# A nanobody on the strand surface of a DUF5655 protein

The surface covered by this nanobody is a group of β-strands and their adjoining loops, where exposed tyrosines lie among charged and small polar side chains. It belongs to a DUF5655 domain-containing protein from an unclassified Microbacterium. All structures are computed, and every statement about binding rests on a predicted score for the interface, with nothing measured.

Target sequence: MDQEPTVEQYLDGKSPEVVALYDRFIELAEGCGPFIYSVNKSAITIKGTRRGFAGVVPGDDHLRGYLDLTRAIGADPRIQRSAPYESRLFVNYFRVTSLDEMDDTFAQWLAEAYEVGRGAHLAGPKQR

Starting nanobody: EVQLVESGGGLVQAGGSLRLSCVASGIDIEGAALAWYRQPPGNERDWVATIRGESTDYADSVKGRFTVSRDNAKNTLYLQMNSLEPEDTATYYCWDLFQDIWGQGTLVTVSS

Backbone model:
């Protein structure tokens, strides 16, 4: 299908600052373990062995995206909204404008999402 | 730029069926993560069903009665609703997870 965009197309024309935000996000995701890209017109998404677990959309001056967790992330200025969207999962939307915002806490959120990508949420009882 | 437009709602007798449509523009629904929610009168929006890639999932209250599907050529998401009950009365919304975009909603009223 010639309709699927590439990561390079998503980053084309973006500032070096936004590209650095994207690279940091990917570096953190790589720290969790192997994954594959599933890039589409809506987002650059990444998938573990069972399912997608996160995605990003580079903006003009920010990186926005989402993390699939078994919980809603509590109050944090980086989290724009959380919502249930499957019987065991919540999507958590984030927006970051600096590398400092992708700290150890953000990395932990991404590690939780990575476990969803491995299907770990399917092994236990439902959570809220 | 991104828009989702629901249709197919209406008045139906208990036990009946309806199929809702959600036409997308500005995104490709192939590869998207899409969901249906519903908002009963005077209540919060509740998750109904999700389709993401080849995977589907349903709220317990609709499992076995509702089926989510898509037609990539028409860029349209569907919700087939069978064995409707008065408790299914709600405004139904489609939602795109990746863009966090909602449609305007379509009202379904199930009379007893």
């Amino acid at each position: 299908m010639d309709q699927e965009p590439t990561v390079e197309q998503y980053l084309d024309g973006k500032s070096p600052e936004v590209v650095a935000l994207y690279d940091r996000f990917i570096e953190l995701a790589e720290g969790c373990g192997p994954f594959i890209y599933s890039v589409n017109k809506s987002a650059i998404t990444i998938k573990g062995t069972r399912r997608g677990f996160a995605g990003v959309v580079p903006g003009d001056d920010h990186l926005r995206g989402y993390l699939d967790l078994t919980r809603a992330i509590g109050a944090d200025p980086r989290i724009q909204r959380s919502a249930p969207y499957e019987s065991r999962l919540f999507v958590n939307y984030f927006r970051v404008t600096s590398l400092d915002e992708m700290d150890d806490t953000f990395a932990q959120w991404l590690a939780e999402a990575y476990e969803v990508g491995r299907g770990a949420h399917l092994a236990g009882p439902k959570q809220r | 730029e991104v828009q989702l437009v629901e249709s197919g709602g209406g008045l139906v007798q208990a036990g009946g069926s309806l199929r809702l449509s959600c036409v997308a523009s500005g995104i490709d629904i192939e590869g998207a993560a899409l969901a249906w929610y519903r908002q009963p009168p005077g209540n919060e929006r509740d998750w109904v069903a999700t389709i993401r890639g080849e995977s589907t999932d349903y709220a317990d209250s609709v499992k076995g009665r509702f089926t989510v599907s898509r037609d990539n050529a028409k860029n349209t998401l569907y919700l087939q609703m069978n064995s409707l009950e008065p408790e299914d009365t709600a405004t139904y919304y489609c939602w795109d997870l990746f863009q966090d975009i909602w449609g305007q909603g379509t009202l379904v009223t199930v009379s007893s």

Numbering runs sequentially along each chain and follows no antibody scheme. Each mutant is built on, and compared with, the reference, meaning the best design so far. Substitutions are always in the binder.

## The three binding loops

The first mutant combines arginine 52 to phenylalanine and aspartate 57 to asparagine in CDR2 with phenylalanine 98 to leucine in CDR3, and predicted affinity decreases sharply. In the reference, Arg52 forms a salt bridge with the target's Asp68, Asp57 hydrogen-bonds to the target's Ser87, and Phe98 lies against its Asn40, Ser42, Thr45 and Tyr66. The mutant cannot be placed reliably, so no single substitution can be blamed.

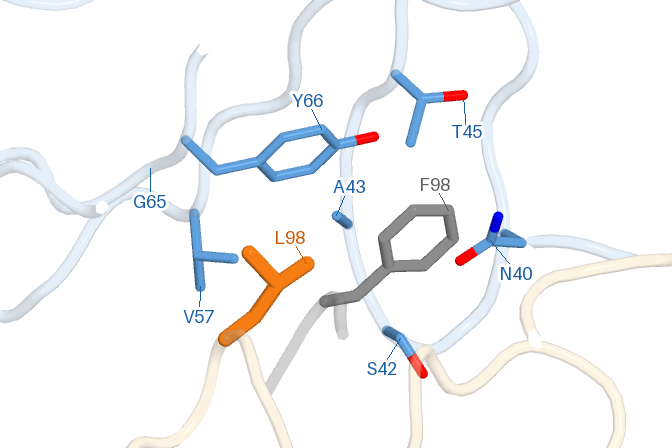
Phenylalanine 98 to leucine near the target's Asn40, Ser42, Thr45 and Tyr66, with the old side chain gray, the new one orange and target residues blue. Here and below, any dashes link polar atoms that lie close in one sampled model; the text counts only contacts that most of the models share.

With isoleucine 27 to phenylalanine, leucine 97 to alanine and aspartate 100 to asparagine, the modelled interface deteriorates greatly. Ile27 in CDR1 is peripheral, but in CDR3 Leu97 rests on the target's Tyr66, Tyr85 and Val91, and Asp100 pairs with its Arg81. Removing both bulk and charge may explain why no dependable pose emerges.

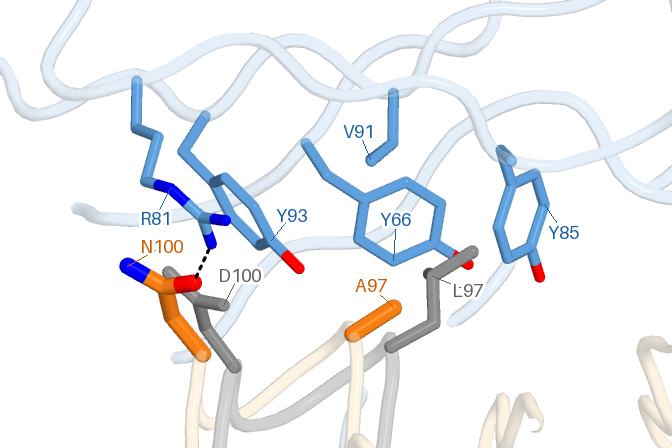
Leucine 97 to alanine and aspartate 100 to asparagine, with the target's Tyr66, Arg81, Tyr85, Val91 and Tyr93.

Glycine 31 to lysine, aspartate 57 to glycine and glutamine 99 to arginine together make the modelled interaction much weaker. Glycine cannot reproduce the side-chain bonding of Asp57, and arginine brings positive charge where Gln99 hydrogen-bonds to the target's Arg64. Either could matter, but the pose is too uncertain to tell.

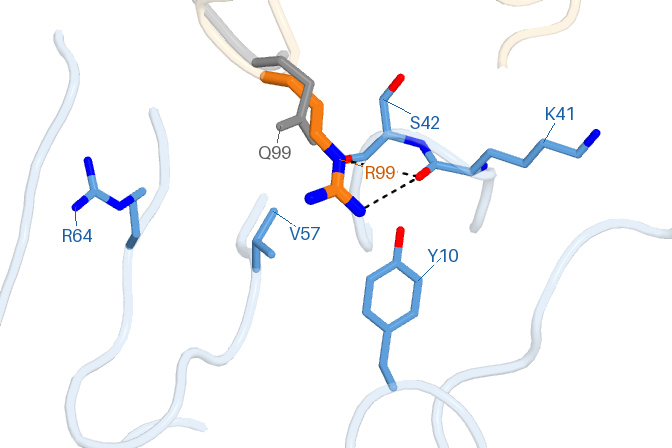
Glutamine 99 to arginine beside the target's Lys41, Ser42 and Arg64.

Glycine 31 to tyrosine alone leaves predicted affinity essentially unchanged. The CDR1 glycine only grazes the target's Asn40, and the ring adds just a glancing contact with its Glu4.

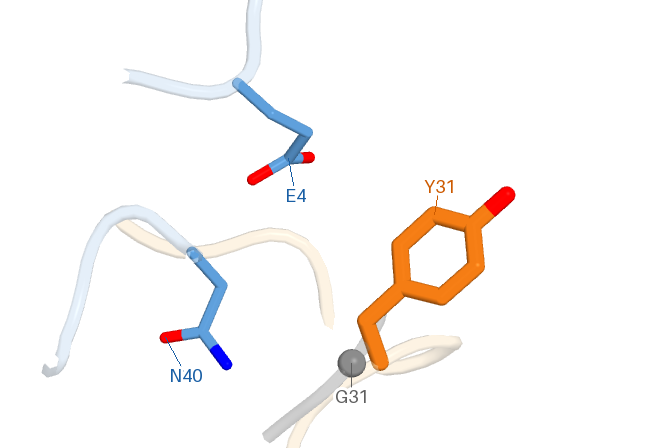
Glycine 31 to tyrosine near the target's Glu4 and Asn40.

A mutant carrying isoleucine 27 to leucine, aspartate 96 to serine and aspartate 100 to asparagine is far inferior by the score and has no trustworthy pose. Ile27 and Asp96 hardly reach the target. Neutralizing Asp100, the partner of the target's Arg81, is again a suspect, although Asp96 might help shape CDR3.

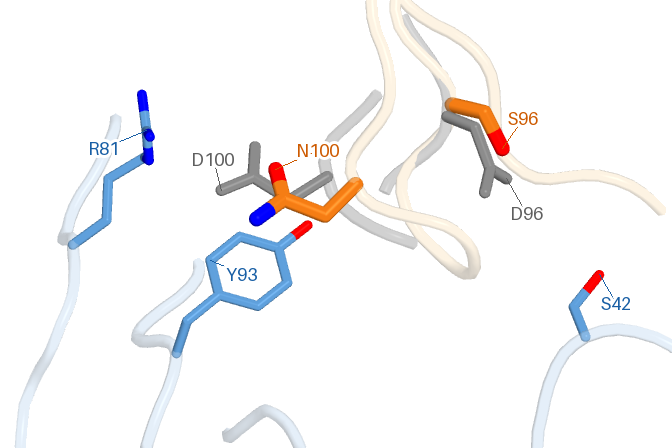
Aspartate 100 to asparagine and aspartate 96 to serine, with the target's Ser42, Arg81 and Tyr93.

## Around the target's tyrosines

Alanine 33 to glutamate lowers predicted affinity steeply. This CDR1 alanine has no persistent target contact, and the mutant yields no reliable complex. A longer, charged side chain may be hard to accommodate near the target's Tyr66 and Tyr85.

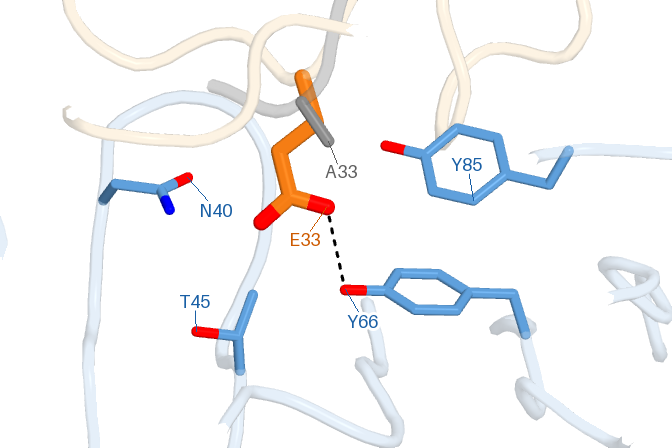
Alanine 33 to glutamate, with the target's Asn40, Thr45, Tyr66 and Tyr85.

Leucine 97 to lysine increases predicted affinity greatly. Like leucine, lysine packs against the target's Tyr66, Tyr85 and Val91 and keeps a backbone hydrogen bond to its Tyr93, but it also forms a salt bridge with the target's Asp68. The binder's Arg52 gives up Asp68 and pairs with the target's Glu86 instead. A greasy stem with a charged tip apparently suits this site, despite the target's nearby Arg51, and the mutant becomes the reference.

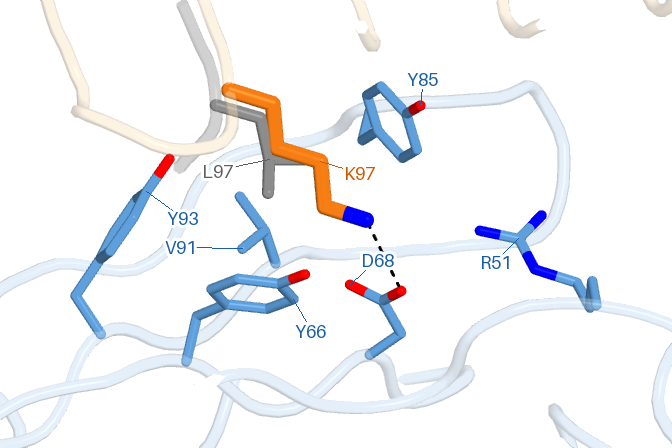
Leucine 97 to lysine among the target's Arg51, Tyr66, Asp68, Tyr85, Val91 and Tyr93.

After tyrosine 58 to phenylalanine, the modelled interaction is about as strong as before. The CDR2 tyrosine only brushes the target's Ser87 and phenylalanine makes no lasting contact, so the hydroxyl seems dispensable.

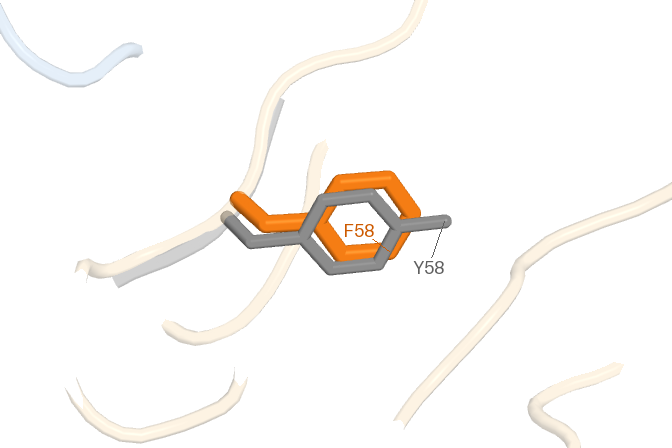
Tyrosine 58 to phenylalanine, with no target residue close enough to be drawn.

## CDR3 and neighboring CDR1

The modelled interface deteriorates severely with aspartate 100 to phenylalanine. The ring packs on the target's Arg81 and Tyr93, but the salt bridge to Arg81 is gone. The binder's Trp95 also leaves the target's Val91, and Gln99 loses its hydrogen bond to the backbone of the target's Ser42. Packing appears to be a poor replacement for charge here.

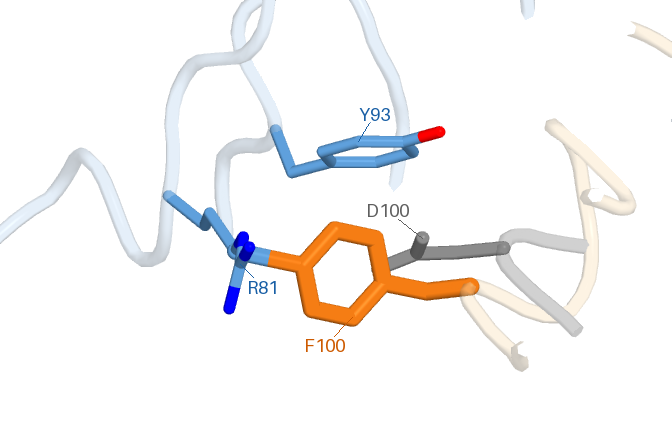
Aspartate 100 to phenylalanine against the target's Arg81 and Tyr93.

Phenylalanine 98 to leucine, now on its own, makes no appreciable difference to predicted affinity. Leucine keeps contact with the target's Ser42 and Tyr66 while giving up Asn40 and Thr45. The ring seems unnecessary, which directs suspicion in the first mutant toward CDR2, although the reference has since changed.

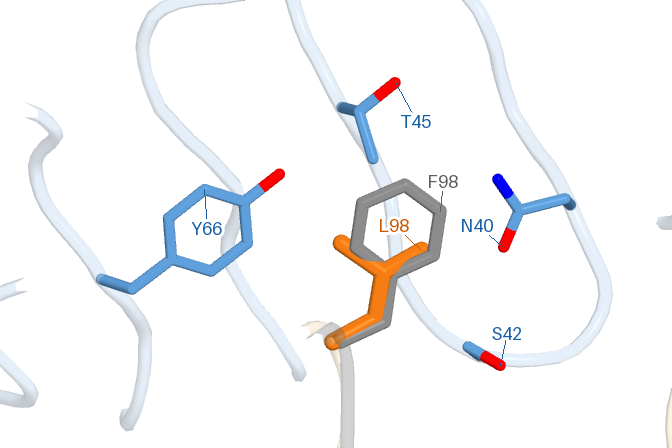
Phenylalanine 98 to leucine, with the target's Asn40, Ser42, Thr45 and Tyr66.

Alanine 32 to leucine, alanine 33 to aspartate and lysine 97 to leucine give a far weaker modelled interaction, with no credible pose. Ala32 has no regular contact, whereas Ala33 now rests on the target's Tyr85. The mutant places an acid there and removes the lysine that pairs with the target's Asp68, both plausible costs given the earlier single substitutions.

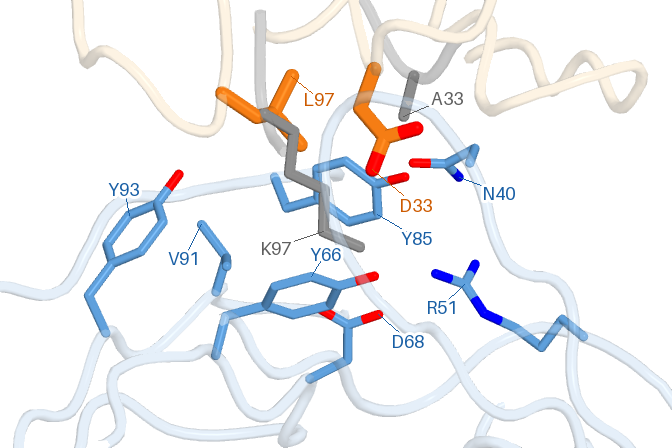
Lysine 97 to leucine and alanine 33 to aspartate, near the target's Tyr66, Asp68 and Tyr85.

Phenylalanine 98 to tyrosine is level with the reference by the score. The ring covers the same target residues, and a new hydrogen bond from the binder's Gln99 to the target's Arg64 brings no evident benefit.

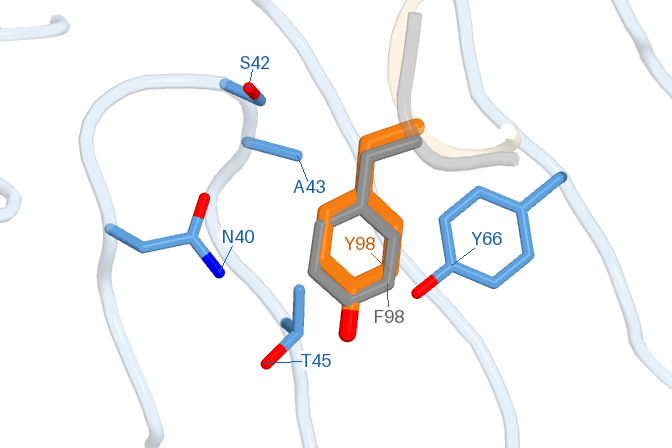
Phenylalanine 98 to tyrosine beside the target's Asn40, Ser42, Thr45 and Tyr66.

Predicted affinity holds steady with glycine 26 to lysine. Both residues merely skim the target's Lys41, so the added charge probably stays in solvent.

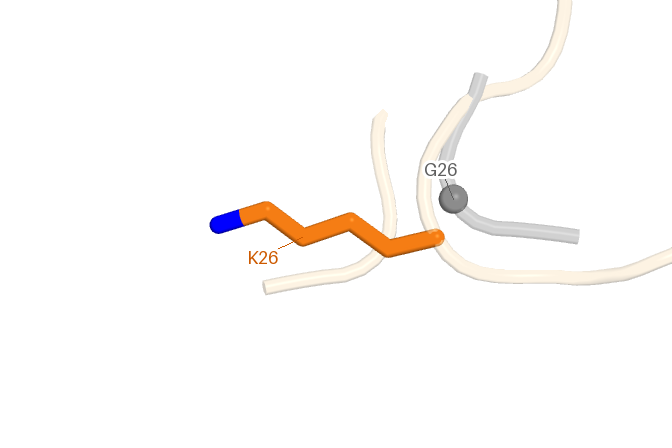
Glycine 26 to lysine, with no target residue near enough to be shown.

Isoleucine 27 to leucine leaves the modelled interface much as it was. Only a faint contact with the target's Ser42 disappears, suggesting that this substitution mattered little when combined earlier with those at 96 and 100.

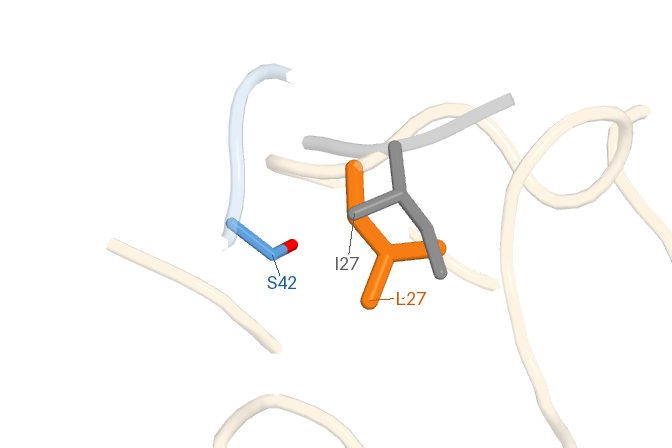
Isoleucine 27 to leucine near the target's Ser42.

When lysine 97 to leucine accompanies phenylalanine 98 to glutamate and glutamine 99 to glycine, predicted affinity decreases. Leucine preserves the packing but not the salt bridge, and the binder's Arg52 returns from the target's Glu86 to its Asp68. Glu98 hydrogen-bonds to the target's Asn40, while Gly99 largely releases its Ser42. The decline fits the loss of Lys97, though the other substitutions may also affect it.

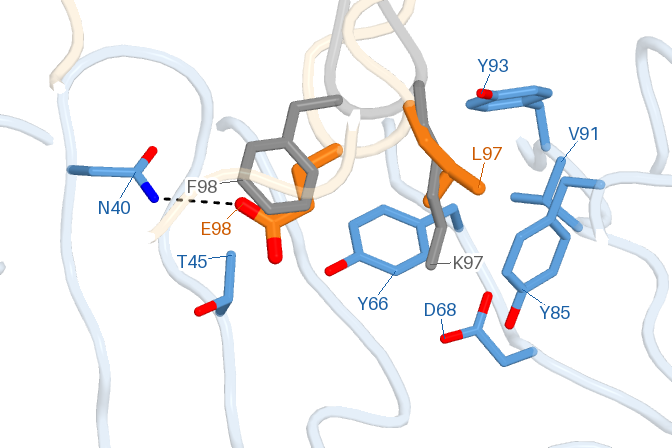
Lysine 97 to leucine and phenylalanine 98 to glutamate, with the target's Asn40, Thr45, Tyr66, Asp68 and Tyr85.

The combination of phenylalanine 98 to tyrosine, glutamine 99 to threonine and aspartate 100 to histidine is greatly inferior by the score. Tyr98 alone is neutral, which points to the other two. Thr99 scarcely reaches the target's Ser42, and His100 offers the target's Arg81 a hydrogen bond in place of a salt bridge.

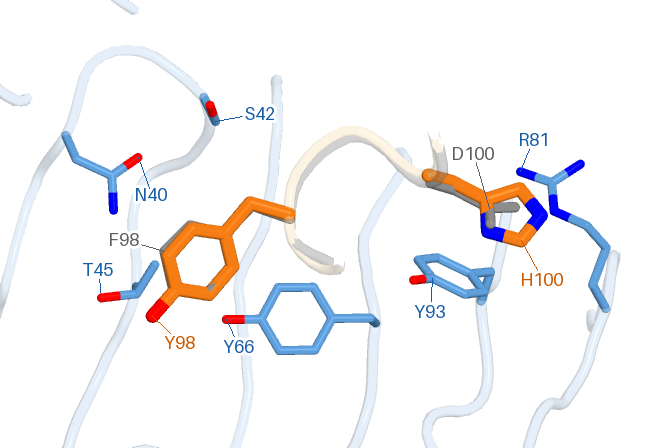
Phenylalanine 98 to tyrosine and aspartate 100 to histidine, with the target's Ser42, Tyr66, Arg81 and Tyr93.

## CDR2 and the adjoining loops

Alanine 33 to tyrosine weakens the modelled interaction. Tyrosine keeps the contact with the target's Tyr85 and adds hydrogen bonds to its Arg51 and Glu86. However, the binder's Thr50 stops packing on Tyr85 and its Arg52 moves away from the target's Arg51, so the ring may crowd CDR2.

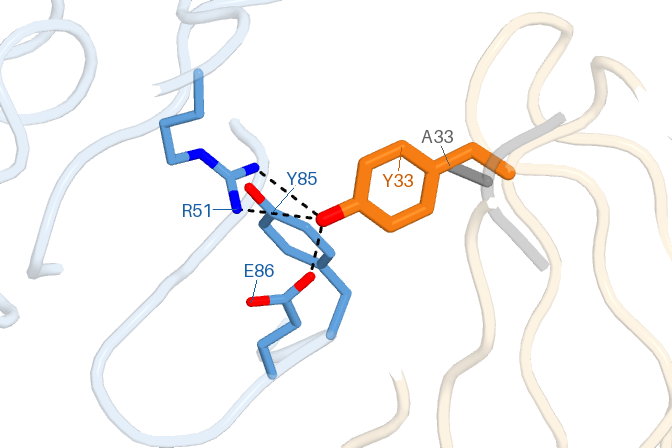
Alanine 33 to tyrosine among the target's Arg51, Tyr85 and Glu86.

With glycine 31 to tyrosine, isoleucine 51 to tryptophan and phenylalanine 98 to glutamine, the modelled interface improves. Tyr31 now packs on the target's Glu4 and bonds through its backbone to the target's Asn40. Gln98 also hydrogen-bonds to Asn40, while retaining the packing on the target's Ser42 and Tyr66. Position 51 in CDR2 makes no stable contact before or after. Better polar pairing around Asn40 is a reasonable explanation, but Tyr31 alone was neutral in the starting design, and the credit cannot be divided. All three substitutions enter the reference.

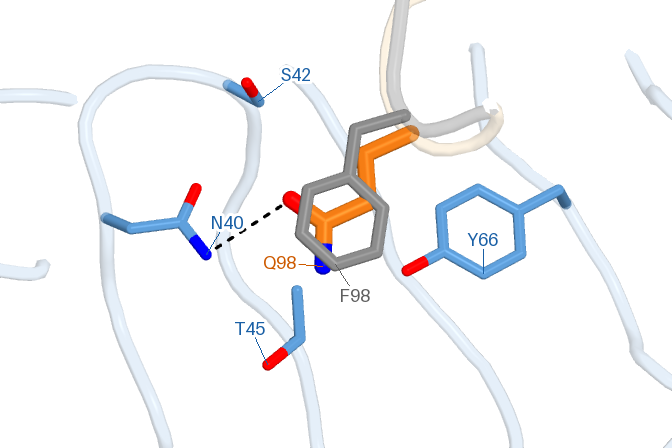
Phenylalanine 98 to glutamine beside the target's Asn40, Ser42, Thr45 and Tyr66.

Glycine 26 to phenylalanine, arginine 52 to asparagine and aspartate 57 to asparagine reduce predicted affinity substantially. Position 26 remains marginal. Asn52 makes a hydrogen bond to the target's Glu86 where arginine made a salt bridge, and Asn57 loses the hydrogen bonds to its Ser87. Removing like-charge pairings at both positions apparently fails to compensate for a looser hold on this part of the target.

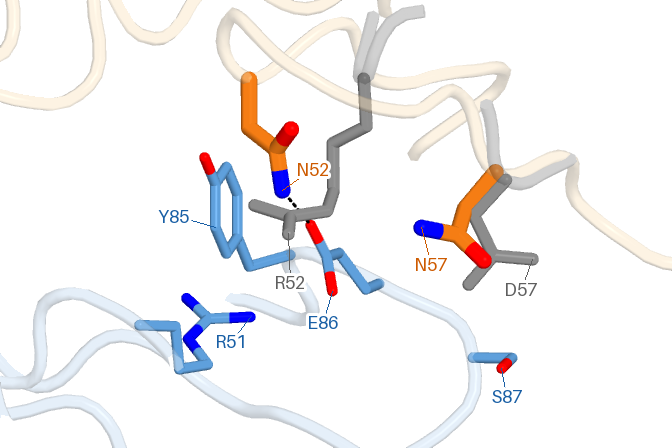
Arginine 52 to asparagine and aspartate 57 to asparagine near the target's Arg51, Tyr85, Glu86 and Ser87, with the old binder laid onto the new pose.

## The interface as a whole

The best design carries Tyr31, Trp51, Lys97 and Gln98. Its interface is modelled with confidence and is far superior to that of the starting nanobody by the score.

Final nanobody: EVQLVESGGGLVQAGGSLRLSCVASGIDIEYAALAWYRQPPGNERDWVATWRGESTDYADSVKGRFTVSRDNAKNTLYLQMNSLEPEDTATYYCWDKQQDIWGQGTLVTVSS

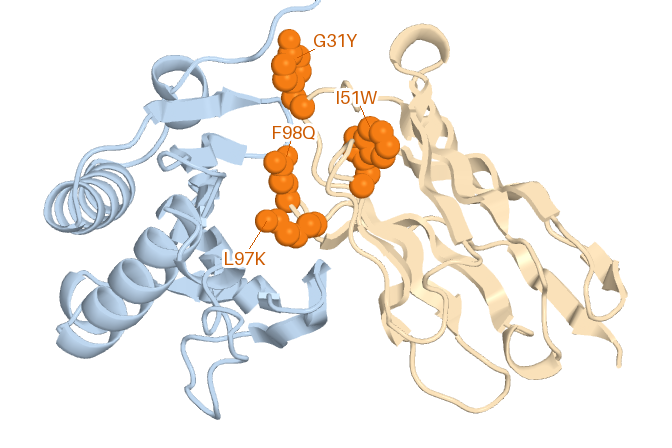
The whole final complex, with the target pale blue, the binder pale orange and side chains that differ from the start as orange spheres.

The predictions favor a binder that surrounds the target's Tyr85 and answers the charges around it. The binder's Trp47, Thr50 and Trp95 pack on that tyrosine, and Tyr37 bonds to the backbone of the target's Pro84, although none of these is varied here. The clearest preferences are for lysine at 97, crossing the aromatic patch to the target's Asp68, and aspartate at 100, facing its Arg81. Arg52 and Asp57 appear worth keeping against the target's Glu86 and Ser87, as does Gln99 against its Ser42, but these are only ever changed in combination.

Position 98 accepts aromatic or aliphatic side chains, and glutamine there, bonded to the target's Asn40, is favored in company with Tyr31 and Trp51. Positions 26, 27 and 58 tolerate the single substitutions tried, without gain. The predictions argue against an acid or a bulky ring in place of the small Ala33, and against trading the salt bridges at 97 and 100 for packing alone.